Designing a nanobody against DinB

A tryptophan, with its broad indole ring, sits on a helix in the chosen site of the damage-inducible protein DinB from Gemmatimonadota. The binder is a nanobody, numbered sequentially along its chain. Every structure and binding verdict here comes from computation, not experiment.

Target sequence, possibly a single domain: MLPHLVRLFAHIRWADGILSDALARTPTPPAECIREYAHILGADETWLSRLTQRPPRVPVWPALALPELTSLAADVHAGFDRYLADIDERSLASDVAYVNSAGQSFRTPAGEILLHITLHAQYHRGKINLLLRQAGLQPAPTDYIAFVRGVEAAVTPPSGAR

Starting nanobody: QVQLQESGGGLVQAGGSLRLSCAASGSTFSITVVGWYRQAPGKEREQVAGIAFYGKTGYADSVKGRFTISRDNDTVYLQMNSLKPEDTAVYYCAAPTFPAFRRGEGPKYWGQGTQVTVSS

Edits always refer to the nanobody, and each design is compared with the working design, the best so far.

1. What does Val33Arg/Tyr54Trp do? Val33 in CDR1 rests on the target's Val151, Ala154 and Val155, and Tyr54 in CDR2 on its Arg7 and Val151. The pair is predicted to diminish binding. Trp54 adds a hydrogen bond to DinB's Glu152, but Arg33 loses the target's Val151, and framework Gln47 drops its hydrogen bond to the target's Ala154. A long, charged side chain may suit this nonpolar patch poorly.

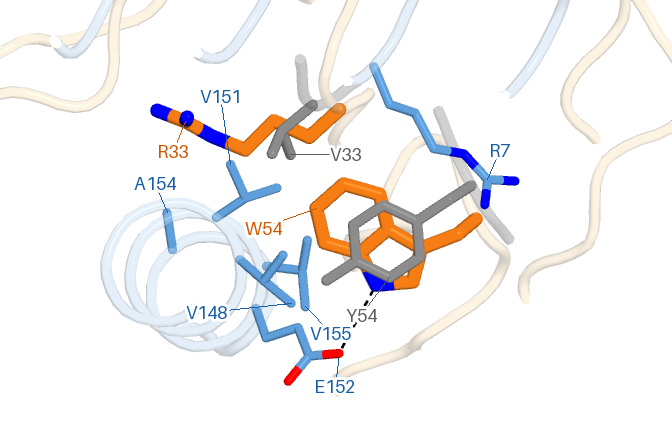
Val33Arg/Tyr54Trp near DinB's Arg7, Val151, Glu152 and Val155, with old side chains gray, new ones orange and target residues blue. Each close-up shows one of several predicted models, with close polar atoms joined by dashes; the description keeps to bonds found in a majority of the models.

2. How does Ser30Thr/Tyr54Ser fare? Ser30 in CDR1 grazes the target's Arg13 and Asp81, while Tyr54 lies against its Arg7 and Val151. Predicted binding is essentially unchanged, and the working design stays. Thr30 settles on DinB's Asp81 and Ser54 hydrogen-bonds to its Glu152, perhaps offsetting the lost ring.

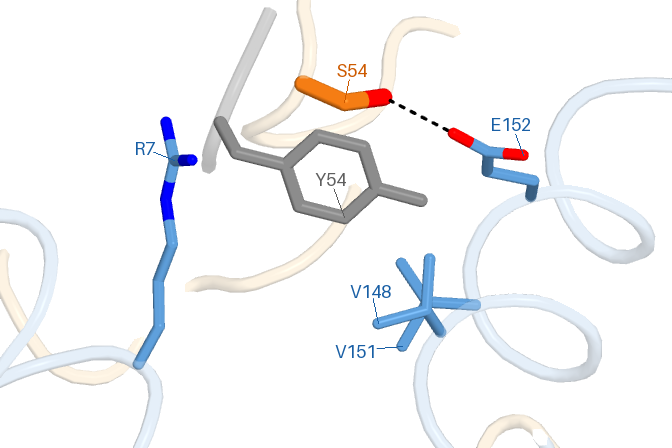
Tyr54Ser beside DinB's Arg7, Val151 and Glu152.

3. What about Phe98Leu/Phe101Trp, in CDR3? Phe98 leans on the target's Arg13, and Phe101 nestles among its Trp14, Phe147, Gly150, Val151 and Ala154. This design comes out behind in the prediction. Leu98 reaches DinB's Trp14, but Trp101 loses both that residue and Phe147, suggesting that the larger ring fits the hollow less well.

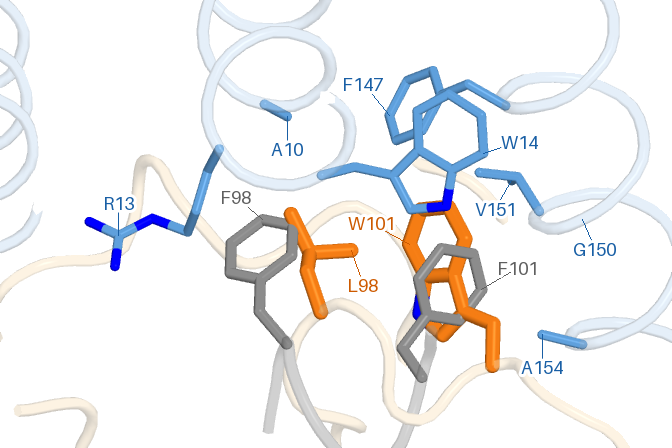
Phe98Leu/Phe101Trp among DinB's Arg13, Trp14, Phe147 and Val151.

4. What follows from Gly50Ile/Arg102Lys? Gly50 in CDR2 skims the target's Val155. Arg102 in CDR3 lies along its Trp14, Gly17 and Ile18 and forms a salt bridge with its Asp21. The edits are predicted to destabilize the complex severely. No reliable pose emerges, so any explanation is tentative: isoleucine may crowd the interface, or lysine may be a poor substitute for arginine's flat guanidinium group.

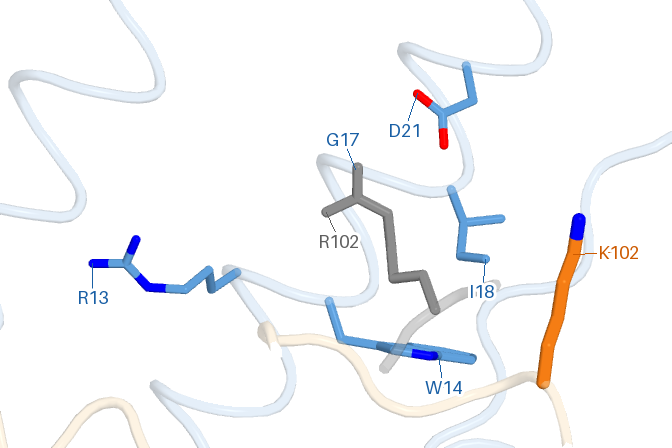
Arg102Lys laid onto the earlier design's pose, near DinB's Trp14, Ile18 and Asp21.

5. Where does Gly50Met/Phe98Trp lead? Gly50 lightly brushes the target's Val155, and Phe98 contacts its Arg13. The combination is computed to be unfavorable. Met50 presses on DinB's Val155, while Trp98 leaves Arg13 for the target's Trp14, Phe147 and Val151. Bulk at position 50 may shift the binder, though neither edit is tested alone.

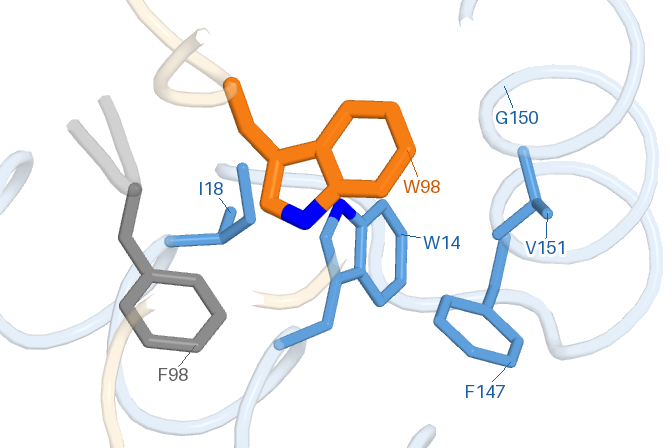
Phe98Trp near DinB's Trp14, Phe147 and Val151, with the old binder laid onto the new pose.

6. What happens with Thr32Phe/Pro96Val? Thr32 in CDR1 touches the target's Phe147, whereas Pro96 in CDR3 has no lasting contact. The pair is predicted to boost binding greatly and becomes the working design. Phe32 covers DinB's Phe147 and Val151, and the binder's Phe29 gains a backbone hydrogen bond to the target's Arg13. An aromatic ring plausibly suits this hydrophobic surface, but Val96, still without steady contact, could contribute by reshaping its loop.

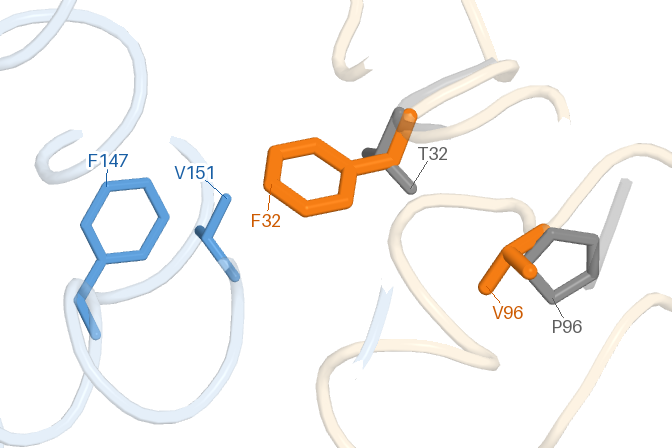
Thr32Phe/Pro96Val with DinB's Phe147 and Val151, the old binder laid onto the new pose.

7. How does Phe29Ser/Phe98Trp compare? Besides its backbone bond, Phe29 in CDR1 meets the target's Arg13, His77, Ala78 and Asp81, while Phe98 meets only Arg13. The design comes out ahead in the prediction, and both edits carry forward. Ser29 keeps just the backbone bond, and Trp98 spans DinB's Ala10, Arg13 and Trp14. That wider coverage may help, and it differs from the placement seen alongside Met50 in design 5.

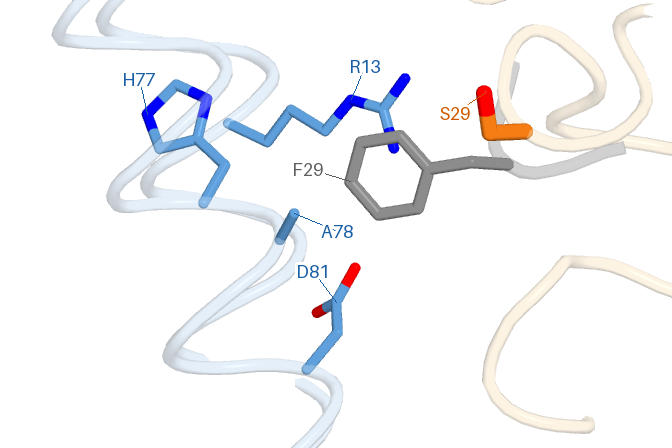
Phe29Ser beside DinB's Arg13, His77, Ala78 and Asp81.

8. What is the effect of Gly58Asn/Arg102Glu? Gly58 in CDR2 just reaches the target's Val155 and Thr156, and Arg102 pairs with its Asp21. The edits are predicted to impair binding sharply. The model finds no dependable pose. Glutamate would probably be repelled by DinB's Asp21, although Asn58 may share the blame.

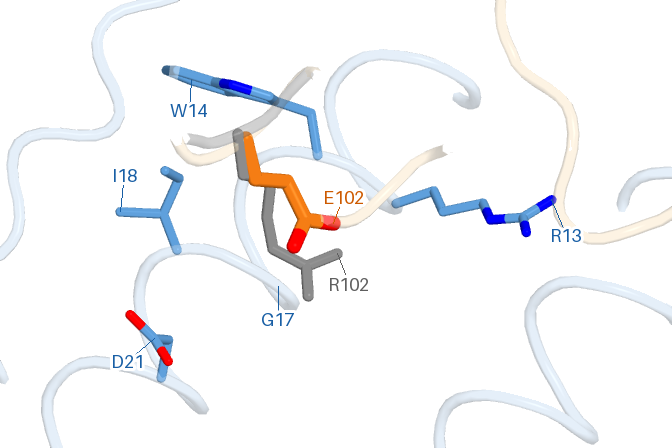
Arg102Glu with DinB's Trp14, Ile18 and Asp21.

9. And Lys56Arg/Gly58Tyr? Lys56 in CDR2 rests on the target's Val151 and forms a salt bridge with its Glu152, while Gly58 sits at the edge of contact. The result is computed to be strongly unfavorable. Arg56 preserves the lysine's contacts, and Tyr58 lies on DinB's Val155, Thr156 and Pro157. However, Gly50 loses a backbone hydrogen bond it has acquired with the target's Val155, and Phe32 leaves the target's Phe147. The new ring may wedge the partners apart.

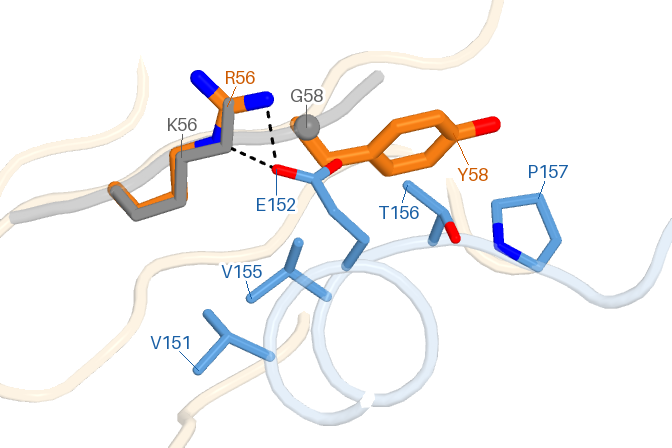
Lys56Arg/Gly58Tyr near DinB's Glu152, Val155 and Pro157.

10. What does Lys56Val/Trp98Phe bring? Lys56 pairs with the target's Glu152, and Trp98 covers its Ala10, Arg13 and Trp14. The changes are predicted to destabilize the complex. Val56 keeps DinB's Val151 but cannot form the salt bridge, and Phe98 retains only the target's Arg13. Either loss could account for the decline.

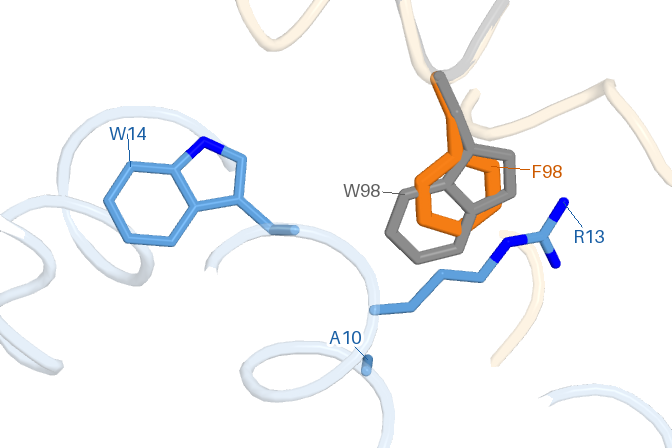
Trp98Phe beside DinB's Ala10, Arg13 and Trp14.

11. How does Phe53Tyr/Tyr59Arg turn out? In CDR2, Phe53 now contacts the target's Asp81, and Tyr59 grazes its Val155, Thr156 and Pro157. The prediction hardly moves, so the working design stands. Both new side chains only skim DinB, which suggests that these positions are peripheral.

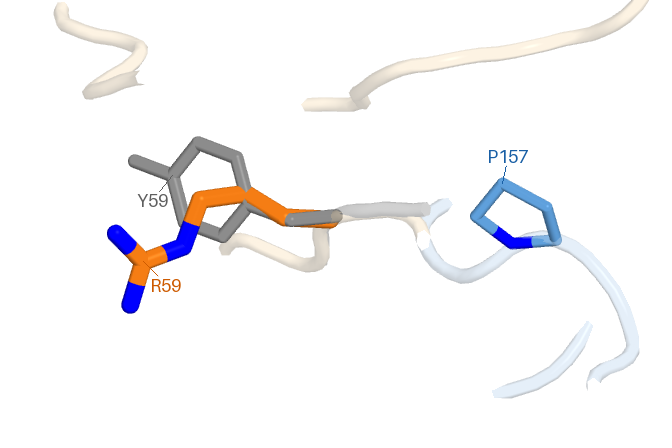
Tyr59Arg near DinB's Pro157.

12. What comes of Phe53Trp/Phe101Glu? Phe53 touches the target's Asp81, and Phe101 fills the hollow by its Trp14 and Phe147. The pair is predicted to diminish binding drastically. Trp53 merely brushes DinB's Arg13 and Glu101 its Ile18, while the binder's Arg102 loses its salt bridge. A carboxylate is probably too costly to bury in that nonpolar hollow.

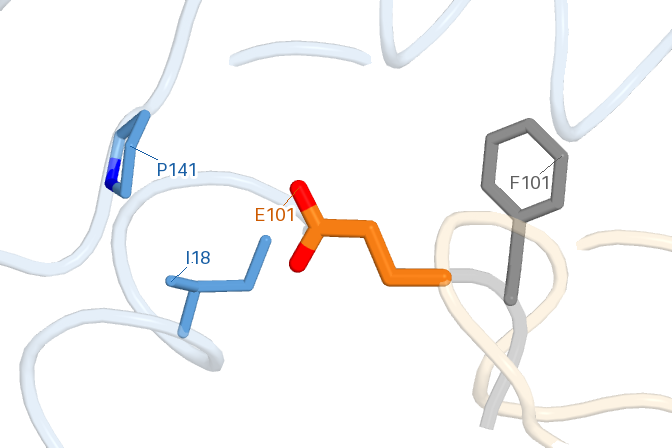
Phe101Glu near DinB's Ile18 and Pro141, with the old binder laid onto the new pose.

13. What about Ser30Leu/Val33Pro? Ser30 has only a glancing contact with the target's Arg13, and Val33 sits on its Ala154 and Val155. This design falls far behind in the prediction. Leu30 finds no steady partner, and Pro33 loses DinB's Val155. So small a contact change hardly explains the drop, though proline may distort the binder's backbone.

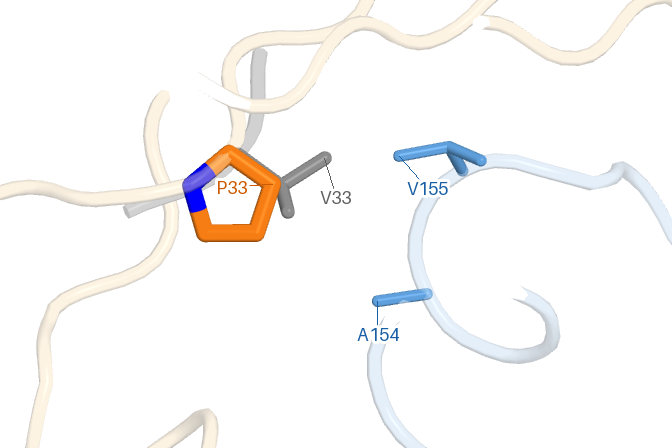
Val33Pro beside DinB's Ala154 and Val155.

14. How does Gly50Arg/Tyr54Phe do? Gly50 bonds backbone to backbone with the target's Val155, and Tyr54 now spans its Arg7, Ala10, Phe147 and Val151. The edits are predicted to impair binding heavily. Phe54 keeps the tyrosine's partners. Arg50 hydrogen-bonds to the backbone of DinB's Ala154 instead, and the binder's Val33 loses its hold on the target. Crowding at position 50 seems the likelier cause.

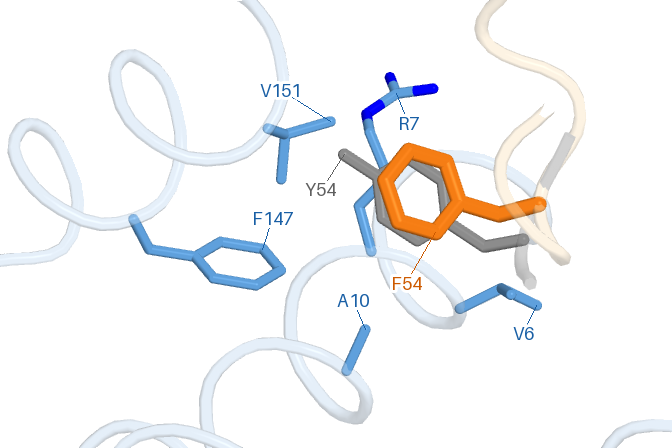
Tyr54Phe among DinB's Arg7, Ala10, Phe147 and Val151.

15. Where does Tyr54Asp/Arg102Ser land? Tyr54 lies between the target's Arg7 and Val151, and Arg102 reaches past its Trp14 to Asp21. The outcome is computed to be unfavorable. Asp54 forms a salt bridge with DinB's Arg7, and Ser102 hydrogen-bonds to the backbone of its Trp14. These gains apparently fail to repay the lost ring packing and the broken bridge to the target's Asp21.

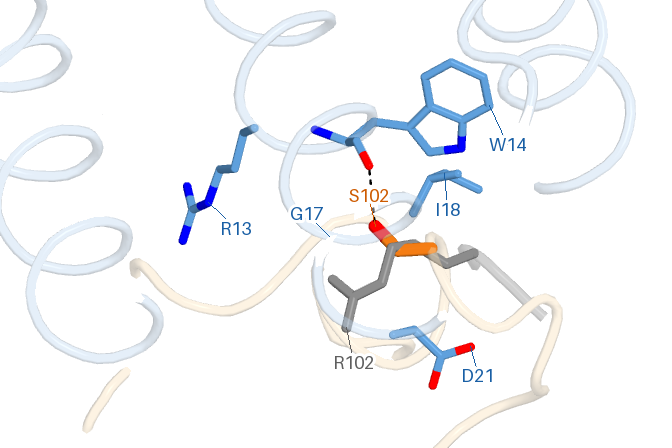
Arg102Ser beside DinB's Trp14, Gly17, Ile18 and Asp21.

16. What does Ile51Trp/Ala52Val change? Both CDR2 residues graze the target's Val155, and Ala52 also its Val151. The pair is predicted to diminish binding. Trp51 gains nothing, and Val52 presses on DinB's Val151, while the binder's Tyr54 loses the target's Phe147 and Val151. The added bulk may displace a better-placed neighbor.

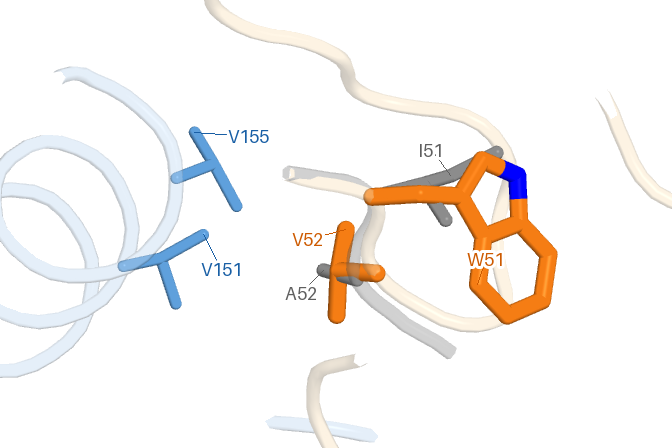
Ile51Trp/Ala52Val near DinB's Val151 and Val155.

17. What happens with Phe53Ser/Pro99Arg? Phe53 rests on the target's Asp81, and Pro99 in CDR3 has no steady partner. The edits are predicted to improve binding, and both join the working design. Neither new residue holds a lasting contact with DinB, so the contacts leave the gain unexplained.

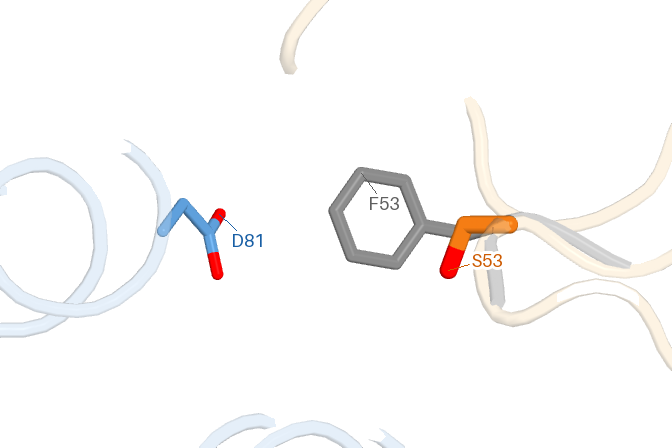
Phe53Ser near DinB's Asp81.

Design 17 is the best overall, carrying Phe29Ser/Thr32Phe/Phe53Ser/Pro96Val/Phe98Trp/Pro99Arg. It comes out far ahead of the start in the prediction, with a confidently modelled interface.

Its sequence: QVQLQESGGGLVQAGGSLRLSCAASGSTSSIFVVGWYRQAPGKEREQVAGIASYGKTGYADSVKGRFTISRDNDTVYLQMNSLKPEDTAVYYCAAVTWRAFRRGEGPKYWGQGTQVTVSS

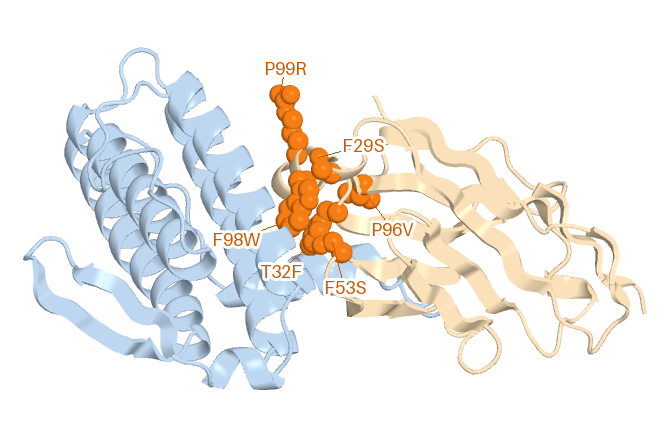
The whole final complex, with DinB pale blue, the nanobody pale orange and side chains that differ from the start as orange spheres.

What does this target want? The predictions favor aromatic rings on its helical face: the binder's Phe101 in the hollow by DinB's Trp14, Phe32 over its Phe147 and Val151, and Trp98 along its Ala10, Arg13 and Trp14. Tyr54 covers a neighboring patch, although serine was tolerated there in an earlier setting. At the margins, they favor the binder's Arg102 and Lys56 facing the target's Asp21 and Glu152, compact Val33 against its Ala154 and Val155, and glycines at binder positions 50 and 58, probably to allow a close approach. Binder positions 29 and 53 need no ring.

The predictions disfavor added bulk at binder positions 50 to 52 and 58, acids at 101 or 102, tryptophan at 101, and arginine or proline at 33. Because the edits came in pairs, each of these single-residue preferences remains an inference.